Target, the crossover junction endodeoxyribonuclease RuvC from Coxiella burnetii: MDNPRRIIIGIDPGSRITGYGIIWSQGSKQGCIAFGQIKTDNDSLNFRLHQIERELRDLILIHRPHEAAIEQVFTFHNHQSALKLGQARGAALVATAACALSVAEYSARQIKQAVVGYGAATKAQVQHMVHLLLQLEKAPPADAADALAIALCHATSSRLSEKLMQAKGTLT

Starting design, a 63-residue minibinder: MEAEELDRRLDRLMGVDGPNITPDEFYRRALPYYRFFTGGHERAARRFARLALAEWRRRVLGE

Modelled complex:
């Protein structure tokens, strides 16, 4: 049976640091293609958002992912942090749209469940599992590890959703 | 178990102890570390330990 290789970019947005992780997925197998951080240091928000959008677009053009995934935002510790996260998230979404990528969204619980096996997993457990699953030679920065986790979650969740759609289609 | 403690114990197991133990012994030593790390979540602990064993095989046994 032919299992097409999928390239997935996971994005962990942040105003000052945006994490990205790019993986391949084929059946139950997966590997890391790239990961890193987009670090912005301009005092002006509009230039920071422009940098996020431009650099993500460049990564998409270089690695040609088929799919993108991003974490849902439900945590509101204060309004200023939520606004800045939403603005950075918006810049990331614009970059995916500019490259005609569909974007799937996952809750923190979904990501933890998919990567570690239970929704109450700690960040440390998620990051350690990412290191093991992708056979990384060195520990990625936390934001990049979180972005890789989002990509891994998407690889698992979209495969299940695709199987359900195929089964549903055959019952007609 | 905290991430720093886990890293310390795994580094010892991979490096100092690793060349002198079998795959079965590696798993047997690693699994309790992951049980503490996962707070007793057995299925997660076993998955961690199996992946760590695969990493150990690559690094120490050249597999």
């Amino acid at each position: 049976m032919d299992n097409p290789r999928r390239i997935i970019i996971g994005i962990d947005p942040g105003s000052r640091i945006t994490g990205y992780g790019i993986i391949w997925s084929q059946g139950s197998k997966q590997g890391c293609i790239a990961f890193g951080q987009i670090k912005t240091d301009n005092d002006s928000l509009n230039f920071r958002l422009h940098q996020i959008e431009r650099e993500l677009r460049d990564l998409i053009l270089i690695h040609r992912p088929h799919e993108a995934a991003i974490e849902q935002v439900f945590t509101f510790h204060n309004h200023q942090s939520a606004l800045k996260l939403g603005q950075a998230r918006g810049a990331a979404l614009v970059a995916t749209a500019a490259c005609a990528l569909s974007v799937a969204e996952y809750s923190a619980r979904q990501i933890k469940q998919a990567v570690v096996g239970y929704g109450a997993a700690t960040k440390a457990q998620v990051q350690h599992m990412v290191h093991l699953l992708l056979q990384l030679e060195k520990a990625p920065p936390a934001d990049a590890a979180d972005a890789l986790a989002i990509a891994l979650c998407h690889a698992t969740s979209s495969r299940l959703s695709e199987k359900l759609m195929q089964a549903k289609g055959t019952l007609t | 178990m905290e991430a720093e403690e886990l890293d310390r114990r795994l580094d010892r197991l991979m490096g100092v102890d690793g060349p002198n133990i079998t795959p079965d012994e590696f798993y047997r030593r690693a699994l309790p570390y992951y049980r503490f790390f996962t707070g007793g979540h057995e299925r997660a602990a076993r998955r961690f330990a199996r992946l760590a064993l695969a990493e150990w095989r690559r690094r120490v046994l050249g597999e």

The site is mostly helical. The target offers a hydrophobic patch (Val116, Met129, Leu132, Leu133), polar Gln125 and His128, and two loop residues, Tyr118 and Gln135. The binder meets His128 with all three helices and lays helix 3 across the patch. Every residue numbered above 100 is the target's. Structures and outcomes alike come from computational prediction, and nothing is measured in the lab. Each design is compared with the baseline, the best design so far.

The first change is F37L, in binder helix 2, where Phe37 lies against the target's Ala124, Gln125 and His128 and makes a backbone hydrogen bond to Gln125. The design ranks far worse. It has no reliable predicted placement, so new contacts cannot be read, but leucine probably covers too little of the surface under the ring.

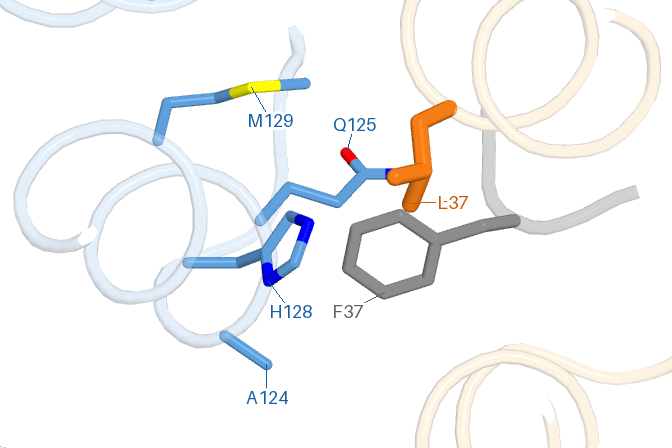
F37L beside target Ala124, Gln125, His128 and Met129, with the old side chain gray, the new one orange and target residues blue. Here and below, any dashes link polar atoms that lie close in one sampled model; the discussion ignores those that don't recur across predictions.

L6D and F48S come together. Leu6, in helix 1, touches the target's His128, while Phe48, in helix 3, spans Val116, Gln125, His128, Met129 and Leu132. This pair ranks far worse, and its position on the target is uncertain. Both changes make a hydrophobic contact polar, and either could be responsible.

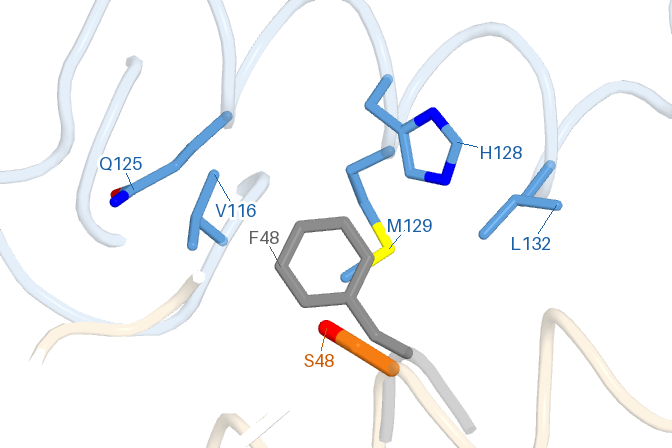
F48S laid onto the earlier pose, among target Val116, Gln125, His128, Met129 and Leu132.

F48W enlarges the same ring, between the target's Val116 and Leu132. The result is a far worse ranking, with no convincing docked arrangement. The rigid indole may be too bulky for this spot.

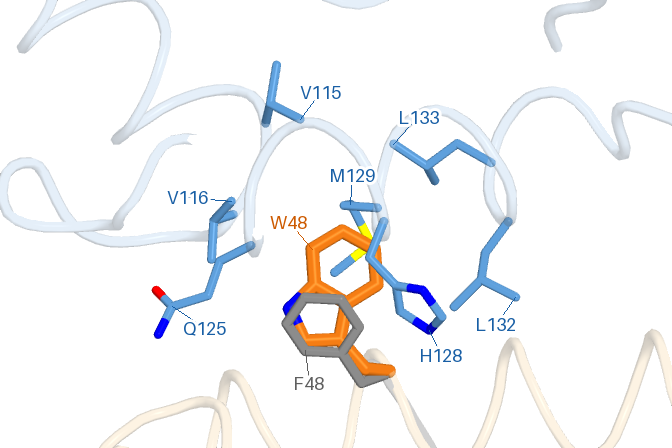
F48W laid onto the earlier pose, near target Val116, Gln125, His128, Met129 and Leu132.

L6V shortens the helix 1 side chain that rests on the target's His128. It ranks worse than the baseline. Valine only grazes the histidine, which suggests that leucine's reach is useful in the starting interface.

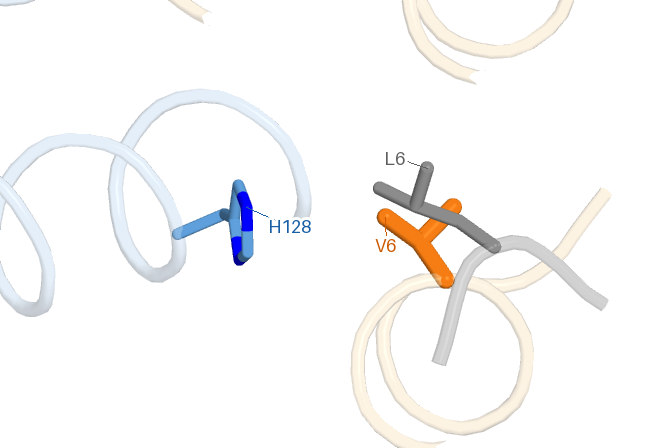
L6V next to target His128.

The next design combines T38W and L51M. Thr38, in helix 2, just brushes the target's Tyr118 and Gln125, and Leu51, in helix 3, sits on Met129, Leu132 and Leu133. It ranks far worse, so the starting design remains the baseline. The binder cannot be placed with confidence. Crowding is plausible, though it cannot be assigned to either change.

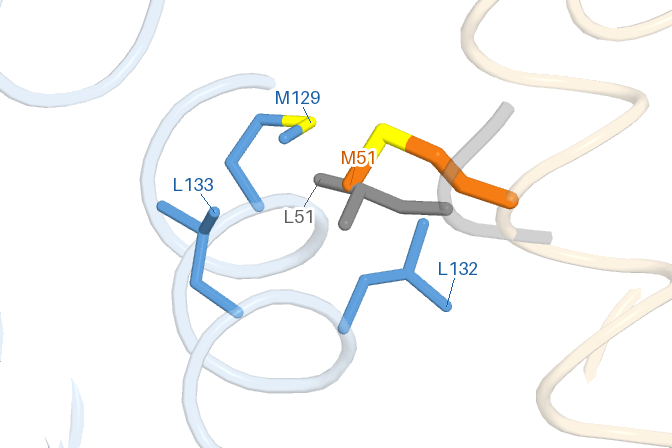
L51M with target Met129, Leu132 and Leu133.

F48M and L51A alter two helix 3 residues that share the target's Met129 and Leu132 and together cover the hydrophobic patch. The design ranks better, and both changes are carried forward. Met48 contacts Gln125 and Met129, and Ala51 keeps Met129 and Leu132. The binder's Arg47 gains a hydrogen bond to the Ala114 backbone and a contact with Val116, while its Glu55 reaches Leu132. Slimmer side chains may let the whole helix settle more snugly, although the two contributions are not separated.

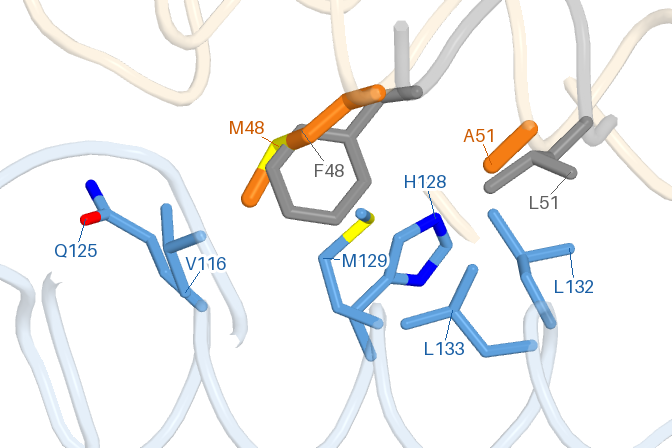
F48M and L51A against target Val116, Gln125, His128, Met129, Leu132 and Leu133.

F37W puts a larger ring where Phe37 meets the target's Ala124, Gln125 and His128. Ranking better, it becomes the baseline. Trp37 keeps those partners and the backbone hydrogen bond. Elsewhere in the binder, Met48 picks up Val116 and Leu6 leaves His128. Given the result with leucine, a broad aromatic face seems to suit this stretch of target helix.

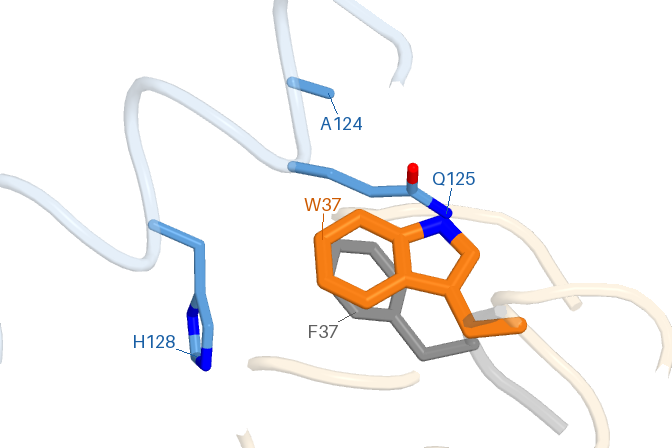
F37W with target Ala124, Gln125 and His128.

F36E is paired with H41K. Phe36, in helix 2, has no consistent target contact, and His41, in the following loop, leans on the target's Tyr118. The pair ranks better and joins the baseline. Glu36 also lacks a steady partner, Lys41 stays on Tyr118, and the binder's Ala44 adds Val116. Lysine's long chain may lie well along the ring, or glutamate may suit an exposed position, but the contacts do not settle which matters.

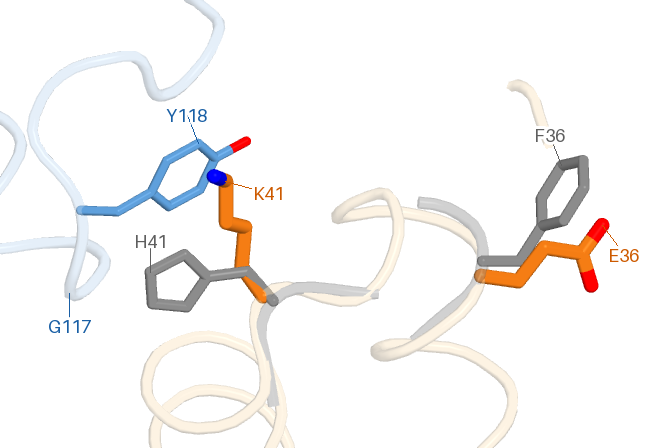
H41K and F36E, with target Gly117 and Tyr118.

A51T adds a small branched side chain where Ala51 touches the target's Met129 and Leu132. The ranking is about the same, and alanine stays. Thr51 extends to Leu133 while the binder's Ala44 loses Val116, so the two effects may cancel.

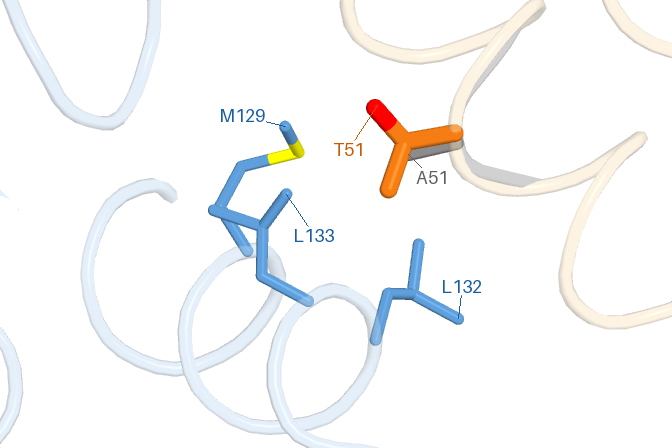
A51T beside target Met129, Leu132 and Leu133.

W37Q and R58Y replace the ring on the target's Ala124, Gln125 and His128 and the helix 3 arginine on Gln135. Together they rank far worse. Gln37 retains only the backbone hydrogen bond, and Tyr58 still meets Gln135. In binder helix 1, Ala3 now touches Gln127 and His128, and Glu4 touches Ala139. Lost aromatic packing is a likely cause, though removing the arginine may also count.

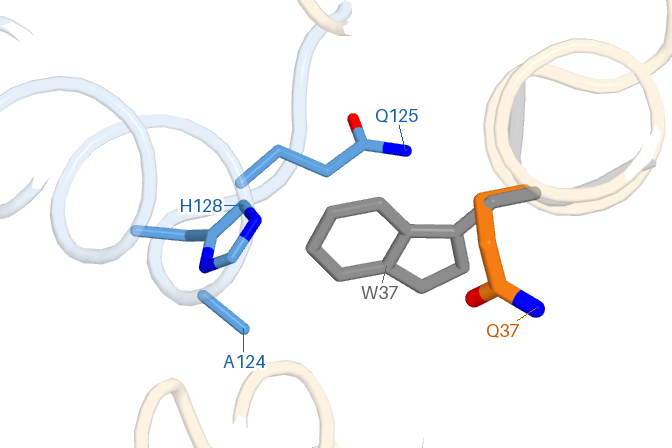
W37Q with target Ala124, Gln125 and His128.

R58G removes the side chain that lies against the target's Gln135. This single change ranks far worse. Gly58 holds no steady contact, and although the binder's Arg47 gains Val116, Thr38 loses Tyr118 and Met48 loses Val116. Arginine may anchor this end of helix 3, and glycine may also loosen the helix itself.

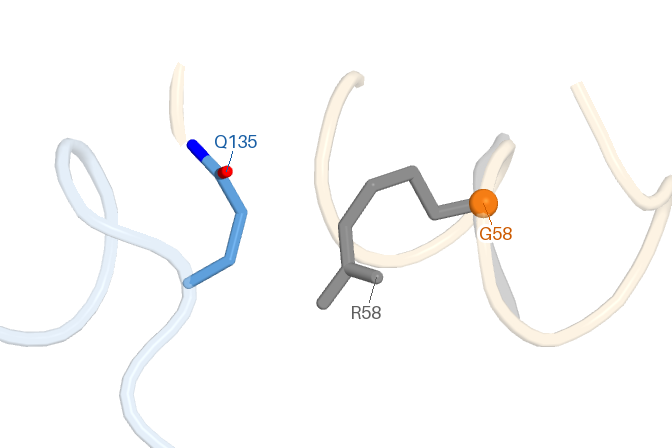
R58G next to target Gln135.

L6V and L10A trim helix 1, where Leu6 again rests on the target's His128 in the current baseline and Leu10 just skims it. The design ranks worse. Val6 moves to Gln127, His131 and Ala139, and Ala10 lightly touches His128 and His131. The binder's Ala3 and Asp7 also reach Ala139, with Asp7 hydrogen bonding to its backbone. The new contacts appear to reflect a shifted pose that fits less well.

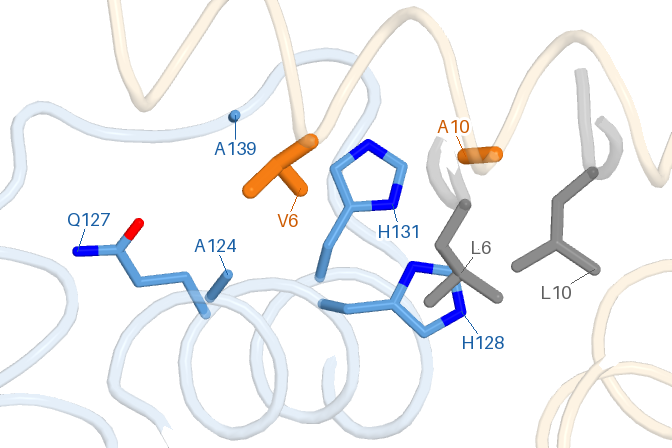
L6V and L10A, with the old binder laid onto the new pose, near target Gln127, His128, His131 and Ala139.

A3F comes with R58T. Ala3, in helix 1, hardly reaches the target's Ala124, while Arg58 contacts Gln135. The combination ranks far worse. Phe3 finds His128, but Thr58 nearly loses Gln135. The binder's Thr38, Arg47 and Met48 change contacts just as they do with R58G, which points toward the missing arginine without clearing Phe3.

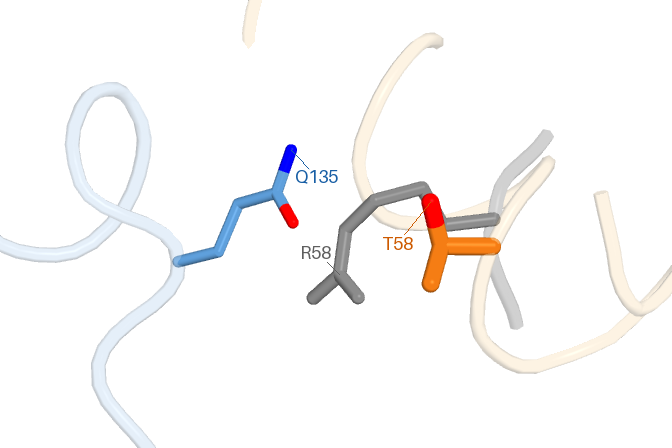
R58T beside target Gln135.

T38W and R58Y bring aromatic rings to the binder positions that touch the target's Tyr118 and Gln135, respectively. Against the baseline this ranks far worse, and no dependable pose emerges. Each change has appeared in another poorly ranked pair, and neither is tested alone. Tryptophan may simply lack room beside Tyr118.

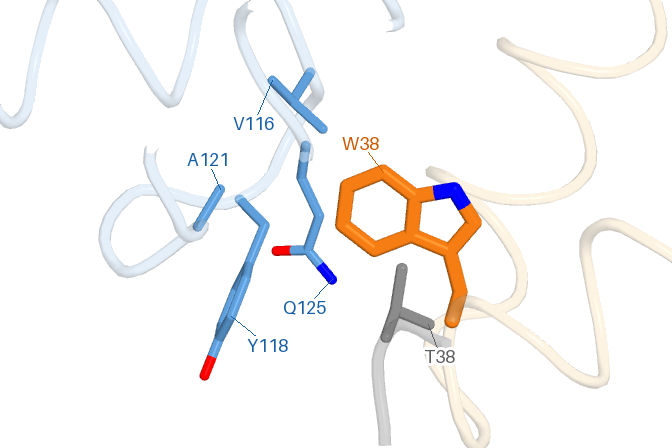
T38W among target Val116, Tyr118, Ala121 and Gln125.

A44S and A51M change two alanines of helix 3. Ala44 nestles against the target's Val116, Gly117 and Tyr118, and Ala51 against Met129 and Leu132. A far worse ranking follows. Ser44 keeps only Tyr118 and Met51 gains no partner, while the binder's Thr38 loses Tyr118 and Met48 loses Val116. A hydroxyl in a close nonpolar contact, a long side chain propping up the helix, or both could explain it.

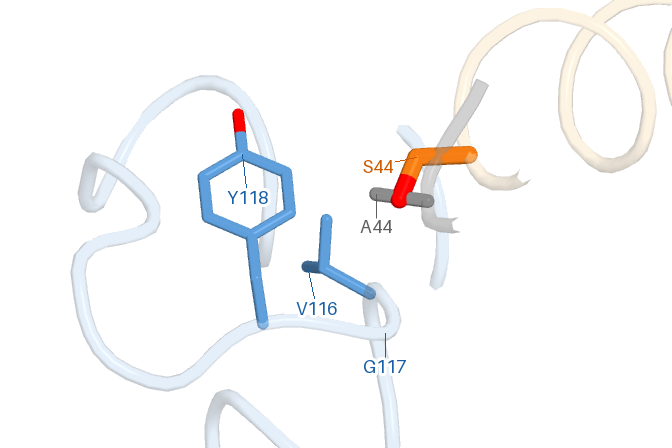
A44S with target Val116, Gly117 and Tyr118.

L6V is made alone on the current baseline, where Leu6 contacts the target's His128. The ranking is essentially unchanged, and leucine is kept. Val6 has no lasting target contact. The same change ranks worse in the starting design, so the revised interface probably depends less on this position.

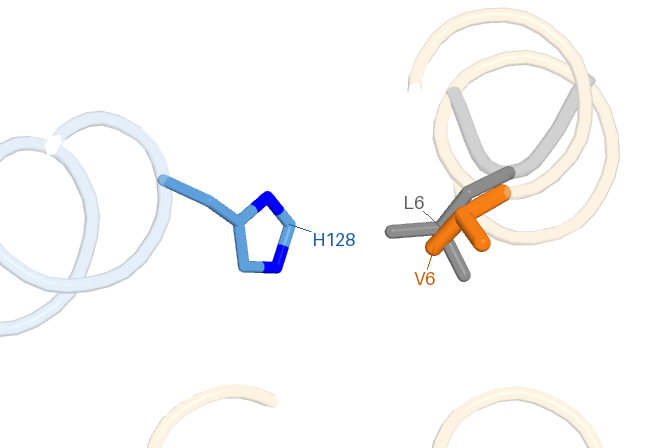
L6V and target His128.

The best design carries F36E, F37W, H41K, F48M and L51A, ranks far better than the start and has a confidently predicted interface: MEAEELDRRLDRLMGVDGPNITPDEFYRRALPYYREWTGGKERAARRMARAALAEWRRRVLGE

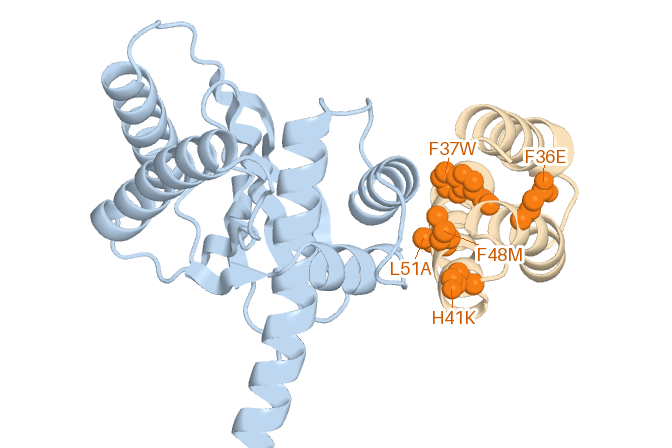
The final complex, with the target pale blue, the binder pale orange and side chains that differ from the start as orange spheres.

The predictions favor a broad aromatic at binder position 37, with tryptophan the best of those tried, over the target's Ala124, Gln125 and His128. Beside it, the binder's Tyr34, which is never varied, hydrogen bonds to His128. Along the hydrophobic patch they favor modest side chains: alanine at 44, flexible methionine at 48, and alanine or threonine at 51. Long polar residues hold the edges, with Lys41 joining Thr38 on Tyr118, Arg47 bonding to the backbone of Ala114 and Val115, Glu55 on Leu132 and Arg58 on Gln135.

The clearest things to avoid are leucine at 37, tryptophan at 48 and glycine at 58, and every design lacking Arg58 ranks far worse. Glutamine at 37, tryptophan at 38, serine at 44 or 48 and methionine at 51 also look unfavorable for predicted binding, though that evidence comes only from paired changes.